# Reading a nanobody interface, swap by swap

Our target is the virulence factor membrane-bound polymerase C-terminal domain-containing protein from Paludibacterium denitrificans.

Target sequence: MEKIIAIGRNPLWAMEADGVLANYLDPSRDQLALKKDIFERLAAYRPYPNLLTKLAVIQALDGQPALARQNIVLLLASYPDAAPVTYAMLQRRPEPEVQPLAELAKTAAEAYLKAGANTDA

Starting nanobody, numbered sequentially along the chain: EVQLQASGGGLVQPGGSLRLSCAASGITVSRYAMSWYRQAPGKQREVVATILIVGALLYQDSVEGRFTISRDMAKNTVYLQMNSLKPEDTAVYFCNAVGRGRELYEYWGQGTQVTVSS

Every structure and binding effect here is inferred by computation, not observed in an experiment.

## CDR2 and the target's helices

We begin with L58I. The binder's Leu58, in CDR2, rests against target Leu104 and Thr107. If we made this swap, predicted binding would be badly compromised. The variant has no dependable modelled placement on the target. Isoleucine is as greasy as leucine but branches closer to the backbone, so I suspect that shape matters here. The starting sequence remains our working design.

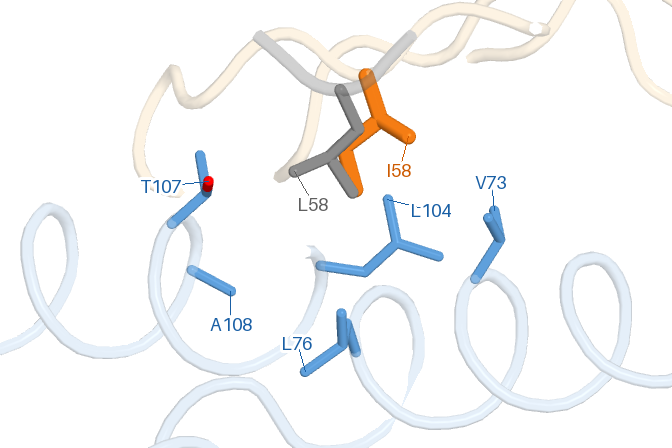
L58I near target Val73, Leu76, Leu104, Thr107 and Ala108, with the old side chain gray, the new one orange and the target's residues blue. Dashes in these pictures mark polar contacts in a single prediction; the text counts only contacts that most of the models share.

Now I53L, also in CDR2, where Ile53 only grazes target Ala77. Once this variant is considered, binding is expected to stay about level with the working design. Leu53 brushes target Ala77 and Pro80, and the binder's Val54 picks up target Tyr112. Such light contact plausibly leaves room for either isomer. We keep isoleucine.

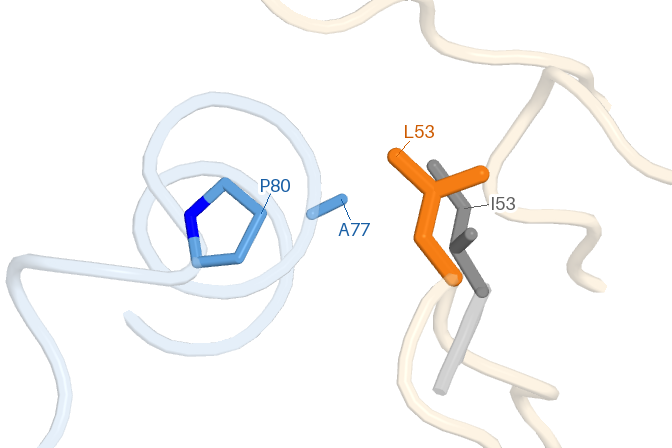
I53L beside target Ala77 and Pro80.

Take A56R/Y59L/G101V. In CDR2, Ala56 skims target Thr107, Ala108 and Ala111, and Tyr59 has a backbone hydrogen bond to target Arg69. In CDR3, Gly101 bonds backbone to backbone with target Ser78. When you put these swaps in together, predicted affinity falls sharply. No reliable complex emerges. Arginine or valine could crowd a spot held by a tiny residue, but we can't single out a cause.

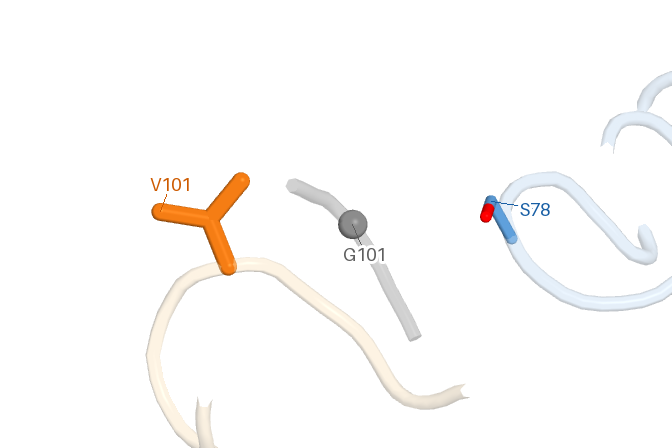
G101V beside target Ser78, with the variant overlaid on the earlier design's pose.

With I53T, we return to the isoleucine that grazes target Ala77. Relative to the working design, this variant is predicted to bind worse. Its position on the target becomes uncertain. Since leucine is tolerated, the site may need a sizeable nonpolar side chain, perhaps to support the loop itself.

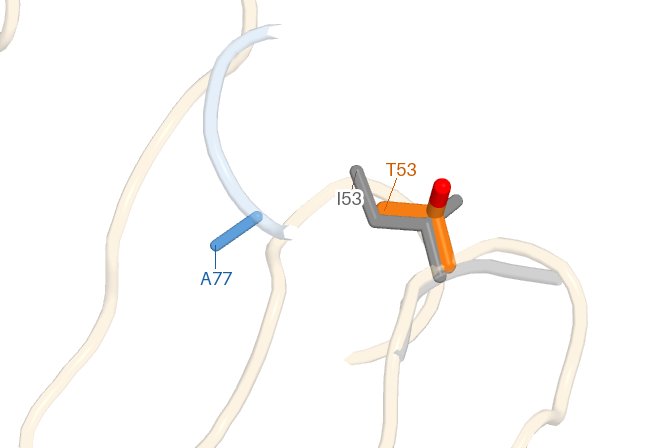
I53T beside target Ala77.

L58Q puts an amide in place of the leucine lying on target Leu104 and Thr107. If this swap were made, binding would be expected to suffer greatly. We get no trustworthy binding arrangement. Glutamine brings polar atoms to a greasy contact and, like isoleucine, lacks leucine's particular shape, which may be the common problem.

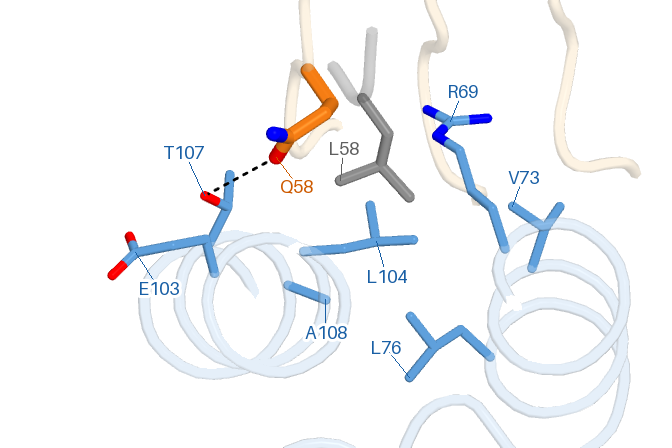
L58Q among target Arg69, Val73, Leu76, Glu103, Leu104, Thr107 and Ala108.

G101H adds a ring to the CDR3 glycine whose backbone bonds with target Ser78. With this variant, binding is expected to stay roughly where it is. His101 makes only glancing contact with Ser78, and its hydrogen bond is gone. Apparently neither glycine nor that particular bond is essential. We leave the swap aside.

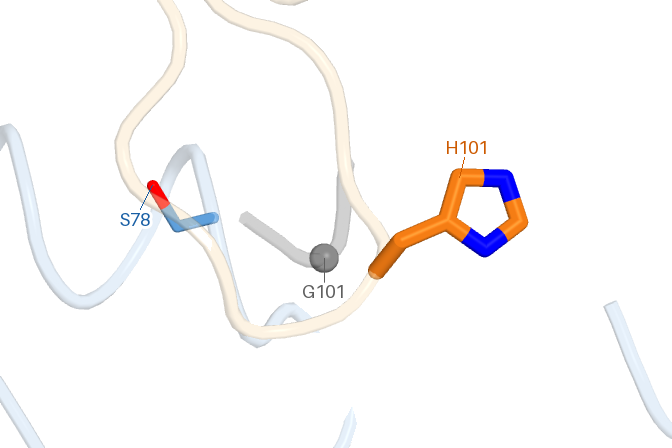
G101H beside target Ser78.

Consider V54T, in CDR2, where Val54 sits against target Ala111 and Ala115. When you put threonine here, predicted affinity rises a great deal. Thr54 keeps the contact with Ala111 but not Ala115, which hardly explains the gain. Threonine has nearly valine's shape, with a hydroxyl replacing a methyl, and might suit a partly exposed site better. This variant becomes the working design.

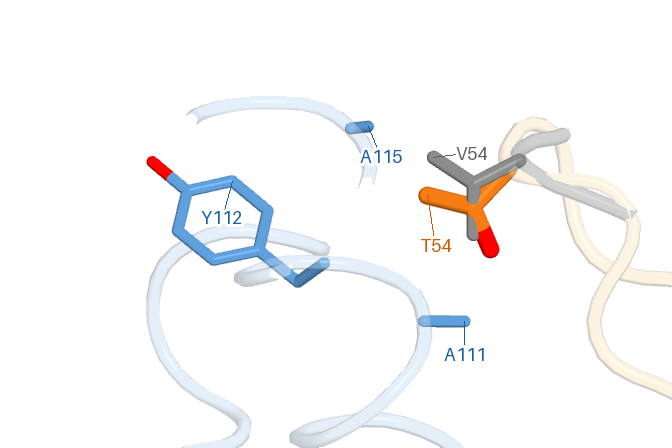
V54T near target Ala111, Tyr112 and Ala115.

L58H sets an aromatic ring where the binder's leucine meets target Leu104 and Thr107. Relative to the new working design, it is predicted to bind far worse. The model finds no convincing way to seat it. A flat, polar ring is presumably another poor match for a surface that fits leucine's forked tip.

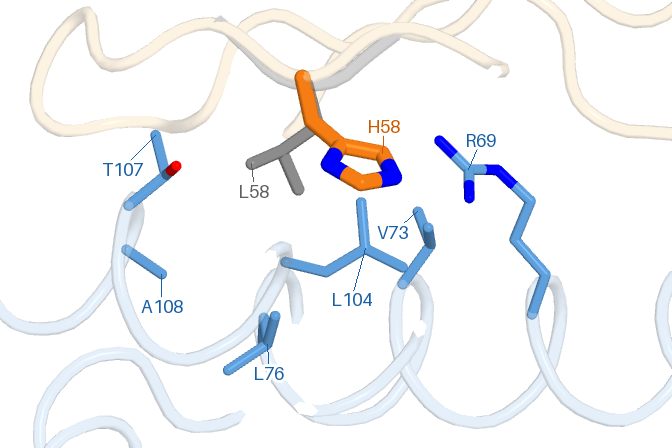
L58H among target Arg69, Val73, Leu76, Leu104, Thr107 and Ala108, overlaid on the earlier design's pose.

## CDR3, CDR1 and the surface around target Ala77

G99A/R100P/E103M changes CDR3. Gly99 lightly meets target Ser78, Arg100 leans on target Pro80, and Glu103 has no lasting partner. If these swaps were made, modelled binding would improve. Ala99 brushes target Ala77 and Ser78, the binder's Pro100 keeps the Pro80 contact, and Met103 reaches target Pro47. Over in CDR2, Ile53 now settles against Pro80 too. Alanine and proline may stiffen the loop while methionine adds nonpolar contact, though we can't divide the credit. All three swaps enter the working design.

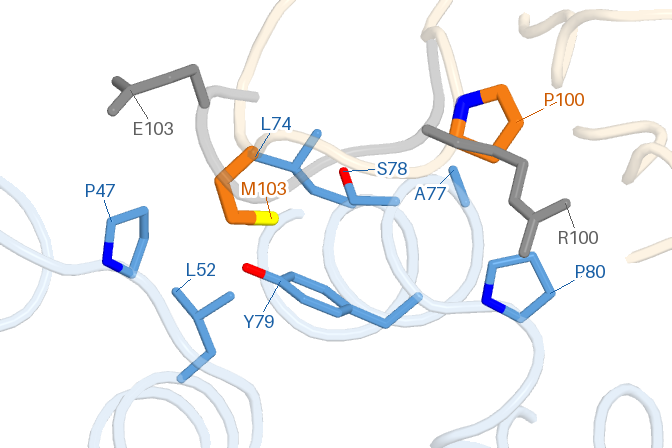
R100P and E103M near target Pro47, Leu52, Leu74, Ala77, Ser78, Tyr79 and Pro80.

Now A33I/A56H/L58V. Ala33, in CDR1, sits on target Ala77. Ala56 skims target Thr107, Ala108 and Ala111, while Leu58 covers target Leu104 and Thr107. Once this variant is considered, binding is expected to decrease steeply. Its placement is unresolved. Losing Leu58 could be enough, judging by the single swaps there, so we learn little about the two alanines.

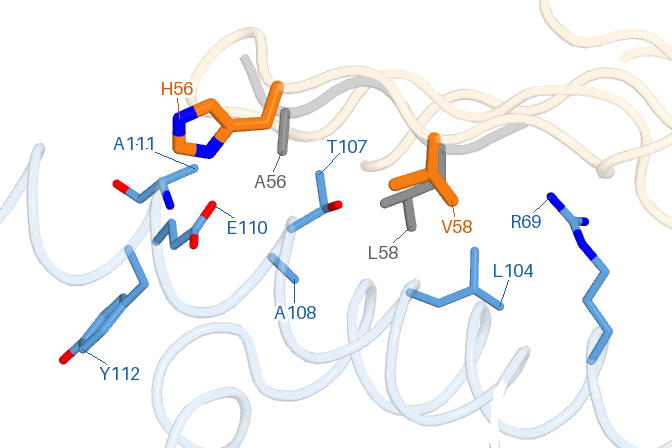
L58V and A56H near target Arg69, Leu104, Thr107, Ala108, Glu110, Ala111 and Tyr112, overlaid on the earlier design's pose.

L104I concerns the binder's own Leu104, in CDR3, which lies against target Pro47 and Leu74. When you put isoleucine there, predicted affinity more or less holds. Ile104 keeps both partners. This nonpolar patch seems less particular about branching than the one under Leu58. The working design retains leucine.

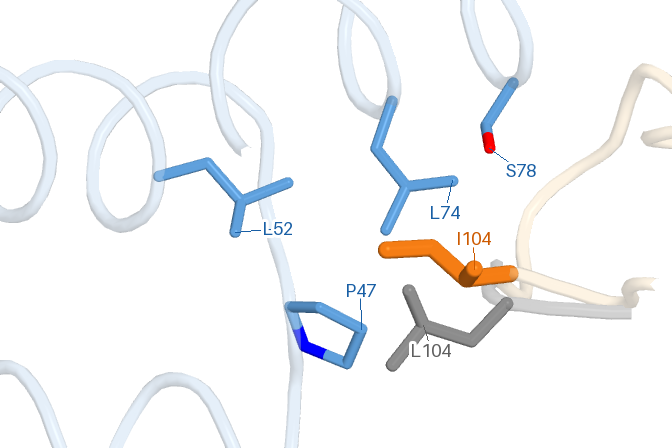
L104I near target Pro47, Leu52, Leu74 and Ser78.

A33L enlarges the CDR1 alanine that rests on target Ala77. Relative to the working design, this variant is computed to bind much worse. The prediction offers no secure fit. Where two alanines meet, the backbones are close, so a leucine likely has nowhere to go without pushing the proteins apart.

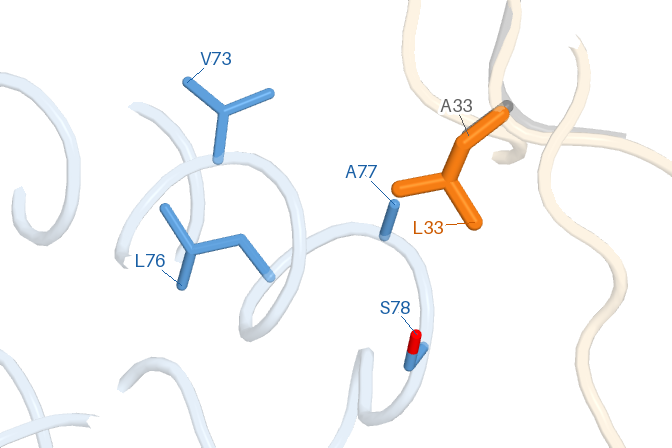
A33L near target Val73, Leu76, Ala77 and Ser78, overlaid on the earlier design's pose.

In L52Q/P100S/G101L, we change both CDR2 and CDR3. The binder's Leu52 nestles against target Leu76, Ala77 and Ala108, its Pro100 meets target Pro80, and Gly101 bonds to the backbone of target Ser78. If these swaps were made, predicted binding would be severely weakened. No credible complex appears. A polar amide on that greasy patch is a reasonable suspect, but the CDR3 swaps could contribute as well.

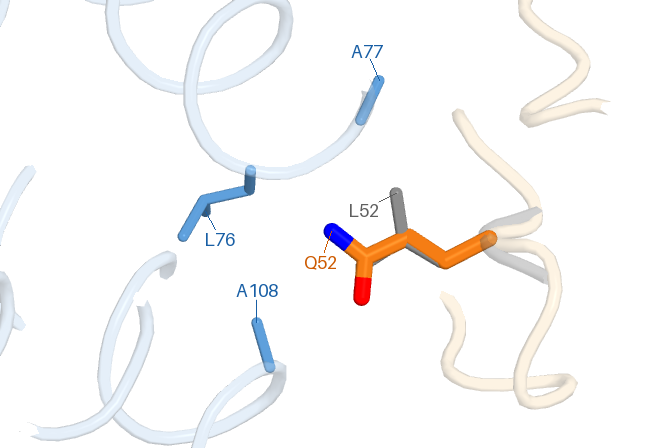
L52Q near target Leu76, Ala77 and Ala108, overlaid on the earlier design's pose.

## CDR2 and CDR3, from target Ser78 to Ala111

Take I53V/L57F/G101P. Ile53 rests on target Pro80, Leu57 in CDR2 just reaches target Thr107, and Gly101 has its backbone bond with target Ser78. For this variant, binding is expected to decrease relative to the working design. Val53 and Phe57 keep the same partners, and Thr54 gains target Tyr112. But Pro101 merely brushes Ser78, and the binder's Leu104 and Glu106 both lose target Leu74. Proline may bend CDR3 away, although it isn't tested alone.

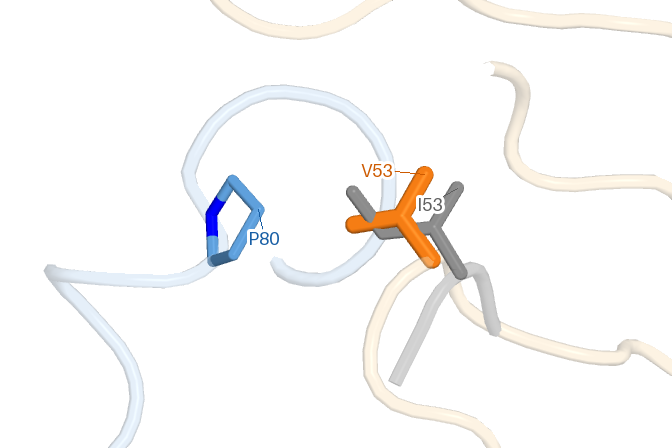
I53V beside target Pro80.

A33I/L58H/G101D touches every CDR: Ala33 on target Ala77, Leu58 on target Leu104 and Thr107, and Gly101 bonded to target Ser78. When you combine these swaps, predicted affinity falls a long way. The model cannot place the binder with any certainty. L58H alone already has that effect, so we can't judge the isoleucine or aspartate separately.

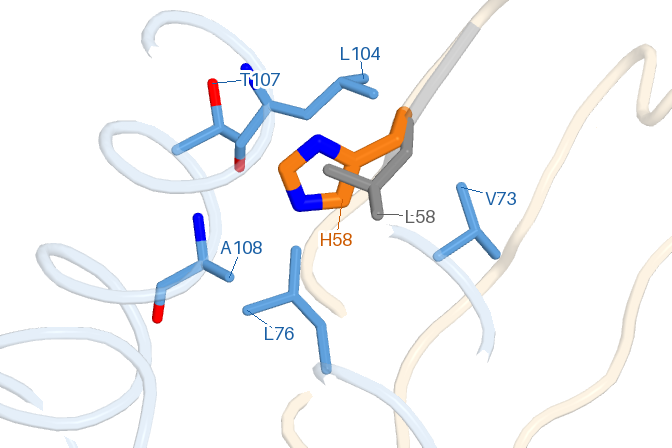
L58H near target Val73, Leu76, Leu104, Thr107 and Ala108, overlaid on the earlier design's pose.

T54V restores the original valine where Thr54 meets target Ala111. Relative to the working design, it is predicted to bind far worse. Val54 still touches Ala111, but neighbouring Ile53 loses target Pro80. The preference for threonine thus holds with either version of CDR3. Its hydroxyl may help position CDR2, though no hydrogen bond to the target shows up to explain it.

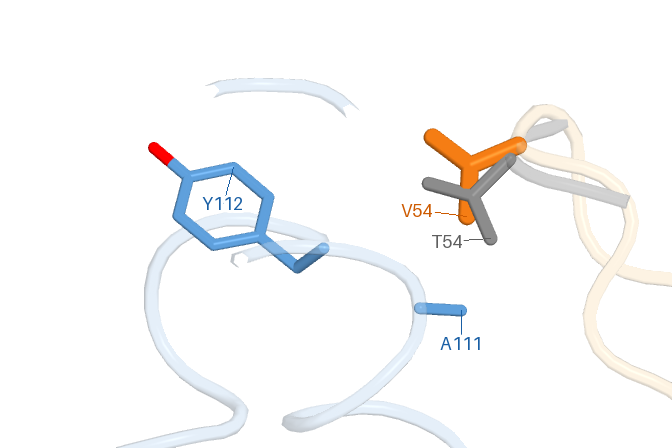
T54V near target Ala111 and Tyr112.

G101S gives a small polar side chain to the glycine bonded to target Ser78. If this swap were made, binding would be expected to strengthen. Ser101 itself only grazes Ser78, and Met103 loses target Pro47. However, the binder's Arg102 takes over the backbone-to-backbone bond with Ser78, adds a backbone hydrogen bond to target Tyr79, and lies against that tyrosine. Serine seems to favor a loop shape that engages its neighbour, a benefit we don't see with histidine. We carry it into the working design.

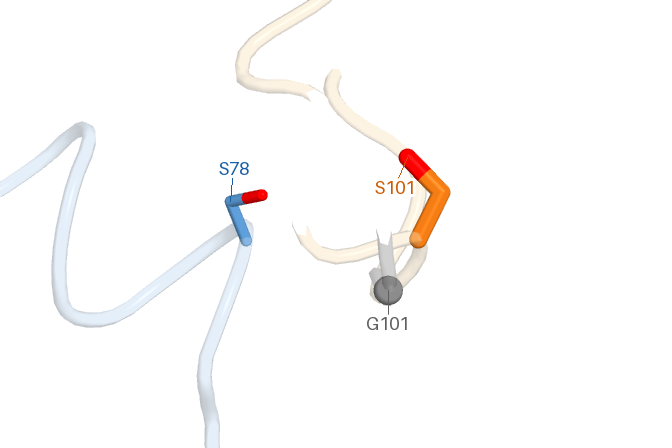
G101S beside target Ser78.

L52E places a carboxylate where the binder's Leu52 contacts target Leu76, Ala77 and Ala108. Once this variant is considered, binding is expected to decrease drastically. No well-defined complex is found. Burying a charge among nonpolar residues is costly, and a need for a greasy side chain would also fit the earlier variant containing Gln52.

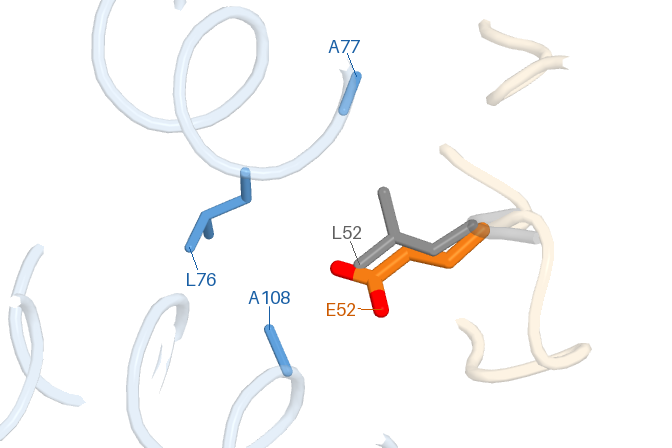
L52E near target Leu76, Ala77 and Ala108, overlaid on the earlier design's pose.

P100K replaces the CDR3 proline that leans on target Pro80. When you put lysine there, predicted affinity falls. Lys100 still reaches Pro80, but Arg102 loses its backbone-to-backbone bond with target Ser78. The binder's Val98 also comes away from Ser78, and framework Val47 from target Gln70. I infer that proline matters more for holding the loop's shape than for its own contact.

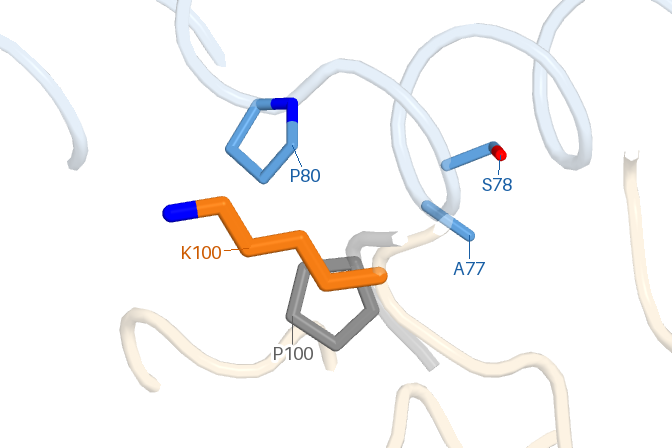
P100K near target Ala77, Ser78 and Pro80.

## What this target wants

The best design overall carries V54T/G99A/R100P/E103M/G101S. Its interface is modelled with confidence, and it is predicted to bind far better than the starting nanobody.

Final sequence: EVQLQASGGGLVQPGGSLRLSCAASGITVSRYAMSWYRQAPGKQREVVATILITGALLYQDSVEGRFTISRDMAKNTVYLQMNSLKPEDTAVYFCNAVAPSRMLYEYWGQGTQVTVSS

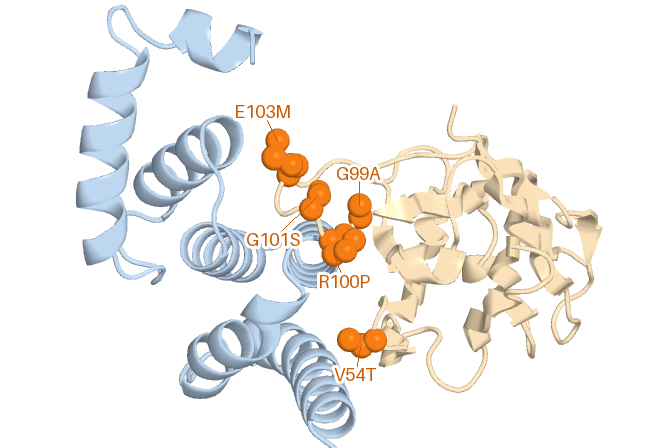
The whole final complex, with the target pale blue, the binder pale orange and side chains that differ from the start as orange spheres.

The predictions favor a close, largely nonpolar fit against the target's helices. That means binder Leu52 on target Leu76, Ala77 and Ala108, binder Leu58 on target Leu104 and Thr107, and a small Ala33 facing target Ala77. Position 53 takes isoleucine or leucine near target Pro80, while position 54 prefers threonine beside target Ala111. Framework Tyr37, Val47 and Gln60, with CDR2's Thr50, cover target Arg69, Gln70 and Val73 between them, though no swap tests them.

In CDR3, the predictions favor Pro100 and Ser101, with Ala99 and Met103 supported only as part of a group. In the final model, Arg102, Met103 and Leu104 make backbone hydrogen bonds to target Ser78, and Arg102 also engages target Tyr79 and forms a salt bridge with target Asp81. The binder's Val98, Leu104 and Glu106 gather on target Leu74, and isoleucine appears tolerable at 104.

As for what to avoid, the predictions argue against bulk at binder position 33, a negative charge at 52, threonine at 53, valine at 54, lysine at 100, and replacing Leu58, even with its own isomer.